Side-chain substitutions in a minibinder for a bacterial mRNA interferase

The target is a bacterial mRNA interferase: MNRGDIYWIDLNPTTGSEINKQRPCVLVGATPINQARHTVIVVPLSTSAKARPPITISVSCLNKNVTAICDQIRTVDKSRLKGFIGPLSDKDLNALDEGLRQVLSL

The starting minibinder is: NPLEEEGLTAEEREARQFAIIKLGQKALEFLKKGRPRLARRAIRKAQLLAKYSSDEEFKDIIVSYLEVIKKEIEKALAQ

Co-folded model of the target and the binder:
């Protein structure tokens, strides 16, 4: 589970509702922390949202343009990770890092 | 069409999304075990179910995900 890897993530709430869906998300936590903890830190990817840097960043997933929603950064339990998709390119991970610095005021 | 999601509950649609992902993973496992014909059966079922997914965001990515796996299976079957 490396930083910059994209996974299918179960975004369903525990209390139930209309949100029962699998979405691609990028792991953004440091790789050693991802390996050591029961949770991971992720940023969701959207195919419908339009990128508006620096808050939302255009990246490539499986050769499709998608939008990383940096201000929706969240922690999820590893049990919600349902399958590996592929890594971000170094270029896209750098762009995502810039977006995260802005939304986190770092 | 019995594959359409129109009559499914939210839980049934979620279970189908998870089943599609699991079939893709099973196809990769069969491929790693040197069983590309079993991998092809799994991927064909996954692609069929994905075609009828009513969740467009899921569909946009899952179709590409399964196609990458299918191409790896086809390479294995060729030699």
């Amino acid at each position: 589970m490396n930083r910059g890897d994209i996974y299918w993530i179960d975004l369903n709430p525990t209390t139930g509702s209309e949100i029962n869906k699998q979405r691609p998300c990028v792991l953004v936590g440091a790789t050693p922390i991802n390996q050591a903890r029961h949770t991971v830190i992720v940023v969701p990817l959207s195919t419908s949202a339009k990128a508006r840097p620096p808050i939302t960043i255009s990246v490539s997933c499986l050769n499709k343009n998608v939008t990383a929603i940096c201000d929706q950064i969240r922690t999820v339990d590893k049990s919600r990770l349902k399958g590996f998709i592929g890594p971000l390119s170094d270029k896209d991970l750098n762009a995502l890092d810039e977006g995260l610095r802005q939304v986190l005021s770092l | 069409n019995p594959l359409e999601e129109e009559g499914l509950t939210a839980e049934e649609r979620e279970a189908r999304q998870f089943a599609i992902i699991k079939l893709g993973q099973k196809a990769l496992e069969f491929l790693k075990k040197g069983r590309p014909r079993l991998a092809r059966r799994a991927i064909r079922k996954a692609q069929l179910l994905a075609k009828y997914s009513s969740d467009e965001e899921f569909k946009d990515i899952i179709v590409s995900y399964l196609e990458v796996i299918k191409k790896e299976i086809e390479k294995a079957l060729a030699q």

All structures and binding outcomes here are computed predictions, not measurements.

Problem: What is the predicted effect of E57R on binding to the target?

Solution: Strongly negative. Glu57, in binder helix 3, lies against target Arg23 and hydrogen-bonds to Ser46, Ser48 and the Thr47 backbone. The arginine variant has no reliable modelled pose, but a positive charge probably suits neither Arg23 nor these hydrogen-bond donors. The starting design remains the parent sequence, the best so far, on which each step builds.

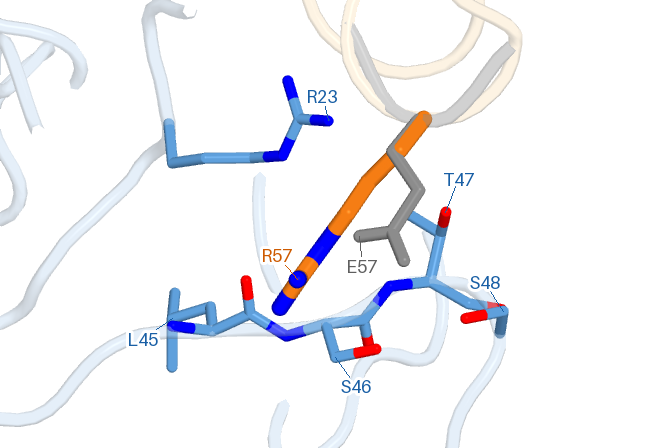
E57R is overlaid on the earlier pose, with the old side chain gray, the new one orange, and target Arg23 and Leu45 to Ser48 blue. Throughout, dashed lines are the polar contacts of just the one model drawn; the discussion ignores those that don't recur across predictions.

Problem: Is Y65F predicted to leave the target bound more firmly than the parent sequence does?

Solution: No, less firmly, according to the prediction. Tyr65 in binder helix 3 rests on target Trp8 and Ile85. Phenylalanine lacks only the hydroxyl, yet the variant cannot be placed with confidence. The contacts do not explain the loss, and tyrosine stays.

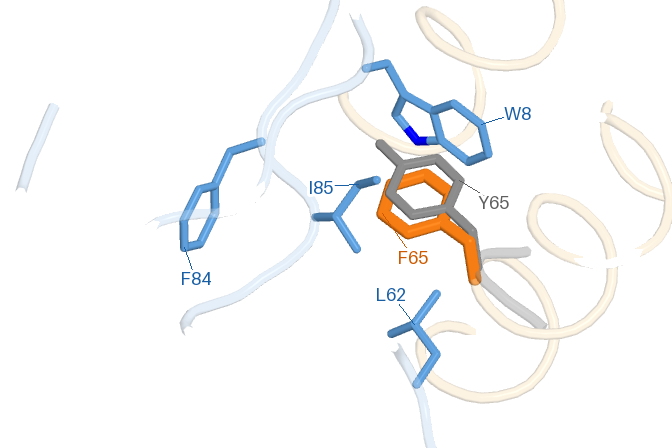
Y65F is shown with target Trp8, Leu62, Phe84 and Ile85.

Problem: Would the F18W variant be expected to bind less well than the parent sequence?

Solution: Yes, weaker binding is predicted. Phe18 in binder helix 1 leans on target Lys82. The larger tryptophan may be hard to accommodate, though its variant yields no dependable structure to check. The substitution is dropped.

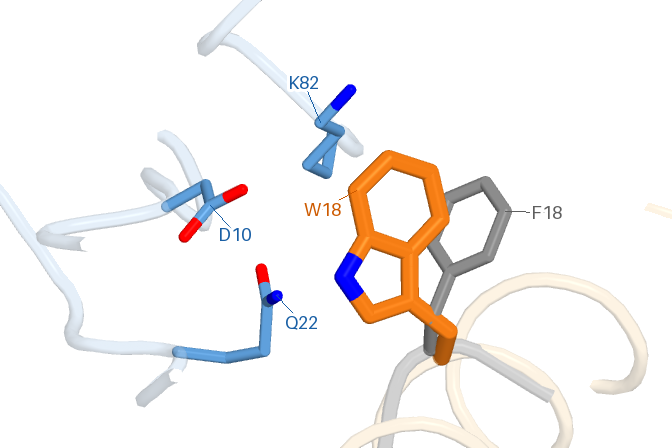
F18W is shown with target Asp10, Gln22 and Lys82.

Problem: How does E57D affect predicted binding?

Solution: Neutral. The shorter aspartate gives up glutamate's contacts with target Arg23 and Ser46 but still hydrogen-bonds to Thr47 and Ser48. A carboxylate of either length seems to satisfy this target loop. With no gain, the binder keeps Glu57.

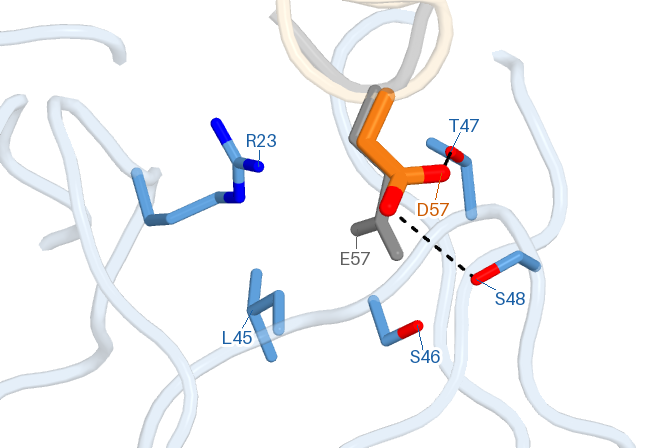
E57D appears beside target Arg23, Ser46, Thr47 and Ser48.

Problem: Is the target predicted to be held more firmly with D60Q than with the parent sequence?

Solution: No, about as firmly, as modelled. Asp60 in binder helix 3 both touches and hydrogen-bonds to target Thr47. Glutamine keeps the packing without the bond, while binder Glu14 gains a hydrogen bond to target Asn20. The charge at position 60 appears dispensable, but Asp60 stays.

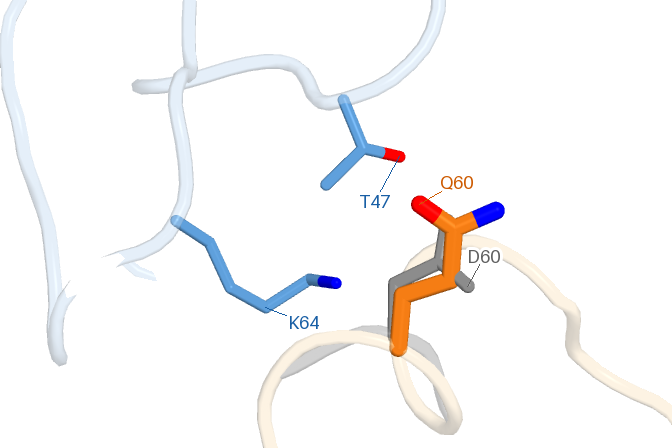
D60Q appears beside target Thr47 and Lys64.

Problem: Is weaker binding expected from E57S than from the parent sequence?

Solution: Yes, weaker binding is expected, and the variant's placement is uncertain. Serine is short and uncharged, so it probably cannot replace an acid beside target Arg23 and the stretch from Ser46 to Ser48. That reading also fits the tolerated aspartate and the more damaging arginine. Binder Glu57 is retained.

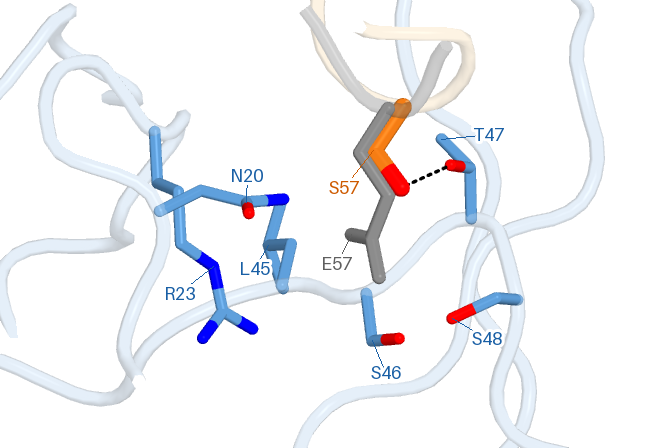
E57S is drawn with target Arg23, Ser46, Thr47 and Ser48.

Problem: What effect does D60E have on computed binding?

Solution: A neutral one. Glutamate preserves aspartate's hydrogen bond and packing with target Thr47, and its extra length reaches target Lys64. Meanwhile binder Glu57 loses its bond to target Ser46. These changes may offset each other, and the parent sequence stands.

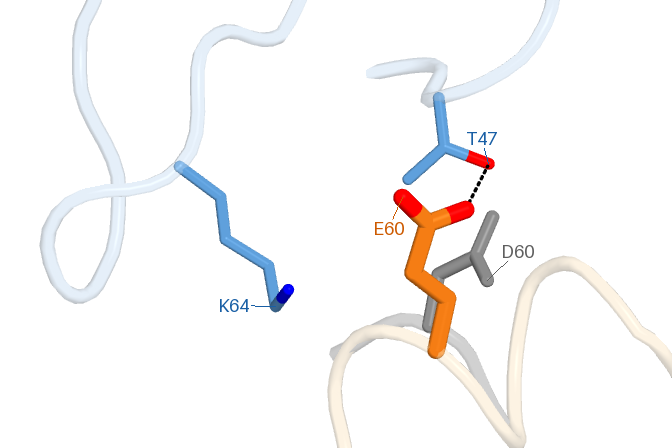
D60E is drawn with target Thr47 and Lys64.

Problem: Does E14N give a firmer modelled hold on the target than the parent sequence has?

Solution: Yes, a far firmer hold is predicted. Glu14 in binder helix 1 hydrogen-bonds to target Asn12 and touches Asn20, but it also puts a negative charge close to target Asp10. Asparagine is neutral and hydrogen-bonds to target Gln22. Relief of the repulsion is the likely benefit, perhaps helped by the new bond. E14N joins the parent sequence.

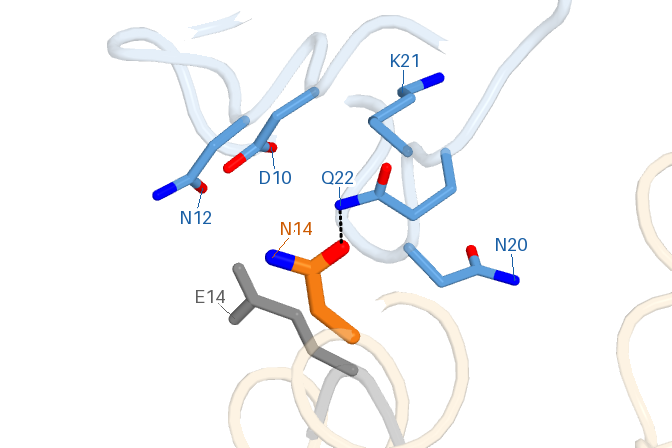
E14N is shown among target Asp10, Asn12, Asn20 and Gln22.

Problem: Would F18Y be expected to bind less well than this new parent sequence?

Solution: No, comparable binding is predicted. Tyrosine lies against target Lys82 just as phenylalanine does, and its added hydroxyl finds no partner on the target. The substitution is not carried forward.

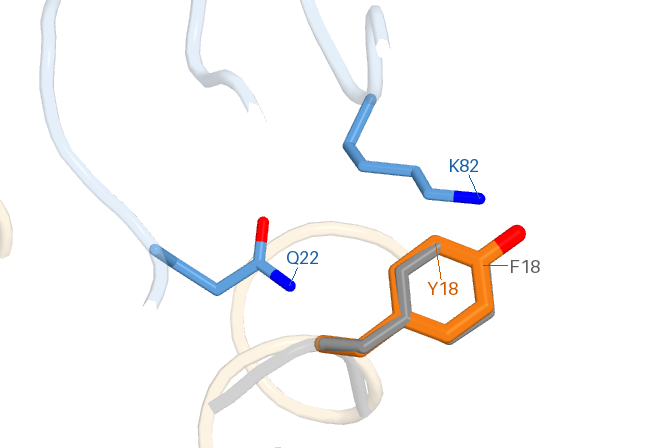
F18Y is shown with target Gln22 and Lys82.

Problem: What is the modelled effect of Q17N on binding?

Solution: Strongly negative. Gln17 in binder helix 1 packs against target Gln22 and hydrogen-bonds to its backbone. Asparagine, one methylene shorter, only grazes that residue, and binder Asp55 also loses its salt bridge to target Arg23. Since both side chains end in an amide, reach is probably what matters. Gln17 stays.

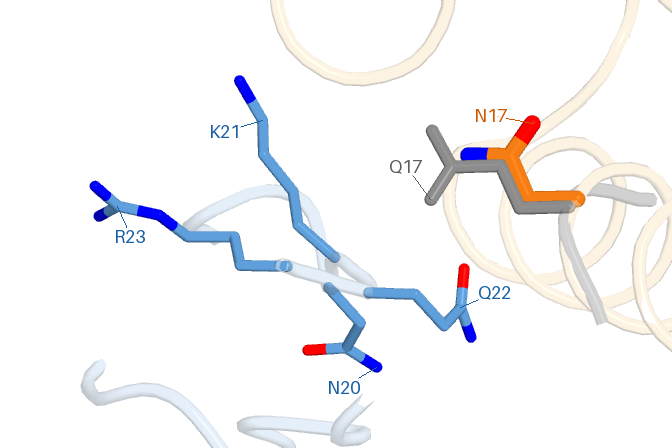
Q17N appears beside target Asn20, Lys21, Gln22 and Arg23.

Problem: Is F18T predicted to leave the target bound more firmly than the parent sequence does?

Solution: Yes, more firmly, in the prediction. The phenylalanine ring's contact with target Lys82 gives way to a threonine hydrogen bond with target Gln22. A small polar side chain seems to suit these polar surroundings better than an aromatic one, even tyrosine, whose hydroxyl sits much farther from the backbone. F18T is carried forward with E14N.

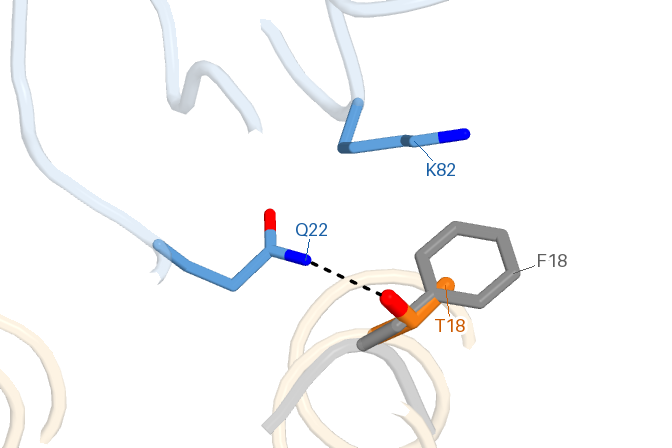
F18T appears beside target Gln22 and Lys82.

Problem: Is the Y65L variant expected to bind less well than the parent sequence?

Solution: No, similar binding is expected. Leucine keeps tyrosine's contacts with target Trp8 and Ile85 and adds target Leu62. Elsewhere, binder Lys22 gains a hydrogen bond to the target's Lys82 backbone, and binder Ile61 trades target Pro24 for Cys61. Neither ring nor hydroxyl seems essential, which leaves the phenylalanine result unexplained. The binder keeps Tyr65.

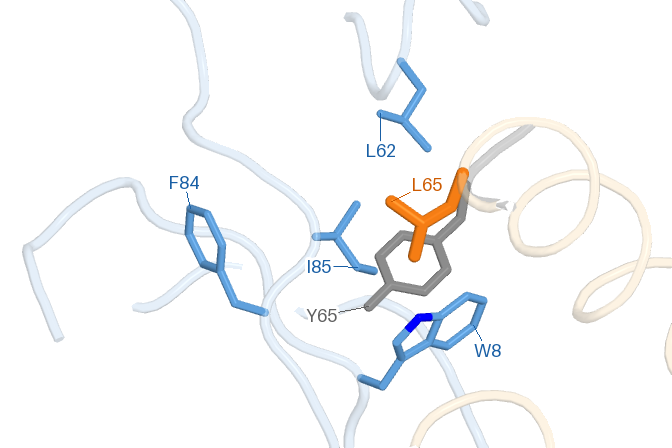
Y65L is drawn with target Trp8, Leu62, Phe84 and Ile85.

Problem: How does D55N affect predicted binding?

Solution: Very negatively. Asp55, in a binder loop, forms a salt bridge with target Arg23. Asparagine has nearly the same shape but no charge, and makes no lasting contact with the target. Binder Glu57 also stops packing against Arg23, and binder Asp60 loses its hydrogen bond to target Thr47, although binder Tyr65 gains one to the target's Phe84 backbone. The salt bridge plausibly anchors this region, and Asp55 is retained.

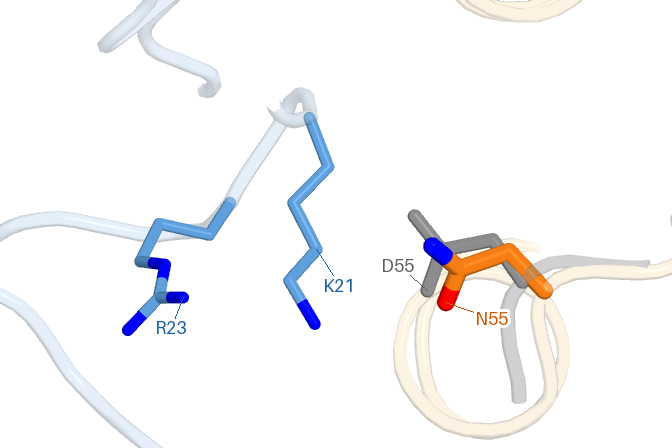
D55N is drawn with target Lys21 and Arg23.

Problem: Is the target predicted to be bound more firmly by K22E than by the parent sequence?

Solution: No, about as firmly, as computed. Lys22 in binder helix 1 only brushes target Lys82, and glutamate forms no steady contact despite its complementary charge. Binder Asn14 loses a hydrogen bond to target Asp10 at no evident cost. Position 22 seems peripheral, and lysine stays.

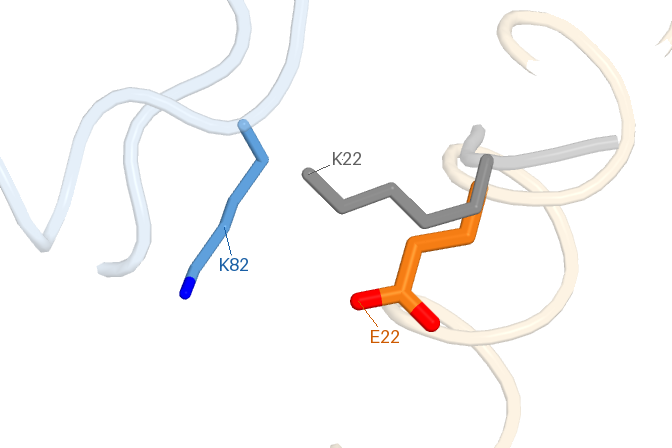
K22E is shown with target Lys82.

Problem: Would the I61F variant be expected to bind less well than the parent sequence?

Solution: No, better binding is expected. Ile61 in binder helix 3 touches target Trp8, Pro24, Thr47 and Lys64. Phenylalanine keeps all but Lys64 and also reaches target Arg23, Leu45, Ser46 and Val66, so the ring probably fills this largely nonpolar patch more completely. Backbone hydrogen bonds also appear from binder Asn14 to target Gln22 and from binder Asp60 to target Lys64. I61F joins the parent sequence.

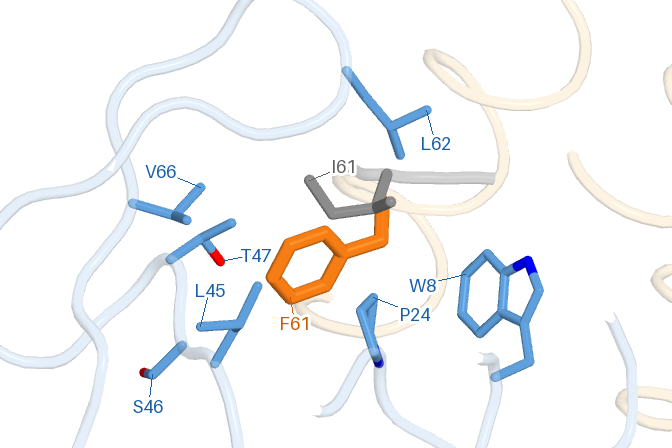
I61F is shown among target Trp8, Pro24, Leu45, Thr47 and Val66.

Problem: What is the predicted effect of F61P on binding?

Solution: Negative. Of the phenylalanine's partners, proline retains only target Trp8, Pro24 and Thr47, and the backbone bond from binder Asp60 to target Lys64 disappears. Reduced packing is a likely cause, and proline may also strain helix 3 because it lacks a backbone amide hydrogen. Phe61 stays.

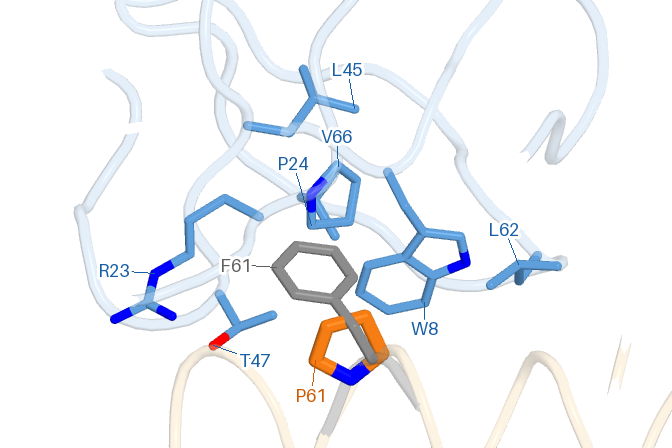
F61P appears among target Trp8, Pro24, Leu45, Thr47 and Val66.

Problem: Is F61V predicted to hold the target more firmly than the parent sequence does?

Solution: No, less firmly, as modelled. Valine reaches only target Trp8 and Pro24. Binder Asp60 again loses its backbone bond to target Lys64, and binder Tyr65 parts from target Leu62. Isoleucine, proline and valine all trail phenylalanine, which suggests that this site needs size and shape as well as a nonpolar surface. The substitution is dropped.

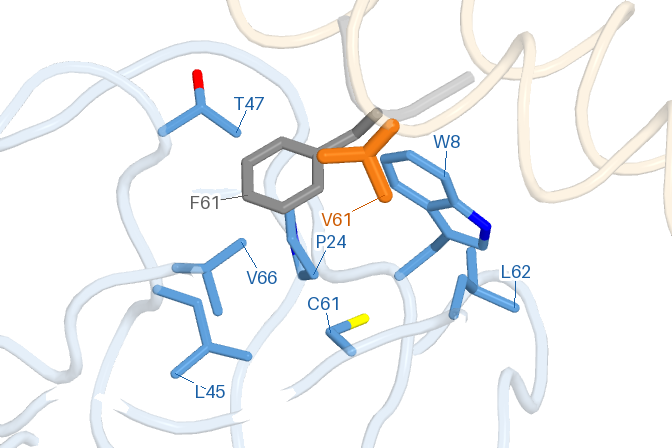
F61V is drawn with target Trp8, Pro24, Leu45, Leu62 and Val66.

The best design overall carries E14N+F18T+I61F and is predicted to bind far better than the starting design, with a confidently modelled interface. Its sequence is: NPLEEEGLTAEERNARQTAIIKLGQKALEFLKKGRPRLARRAIRKAQLLAKYSSDEEFKDFIVSYLEVIKKEIEKALAQ

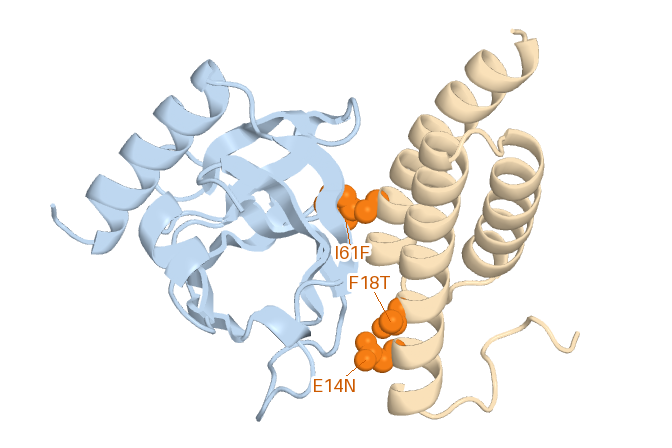
The whole final complex shows the target in pale blue, the binder in pale orange, and the side chains of E14N+F18T+I61F as orange spheres.

The predictions favor a binder that covers the nonpolar surface around target Trp8 and meets the polar groups nearby. Binder position 61 does best with a large aromatic side chain spanning target Trp8, Pro24, Leu45 and Val66, while smaller residues, including proline, fare worse. Binder Ile21, Phe58, Ile62 and Tyr65 also gather around Trp8. Of these only Tyr65 is varied, and it tolerates leucine but not phenylalanine.

Near target Arg23 and Ser46 to Ser48, the predictions favor acids: aspartate at binder position 55, and glutamate or aspartate at 57. Avoid removing either charge or reversing the one at 57. Near target Asp10 and Gln22 they favor neutral hydrogen-bonding side chains on helix 1: asparagine rather than glutamate at 14, the full length of glutamine at 17, and threonine rather than a ring, especially tryptophan, at 18. Binder positions 22 and 60 accept the substitutions tried with little change in predicted binding.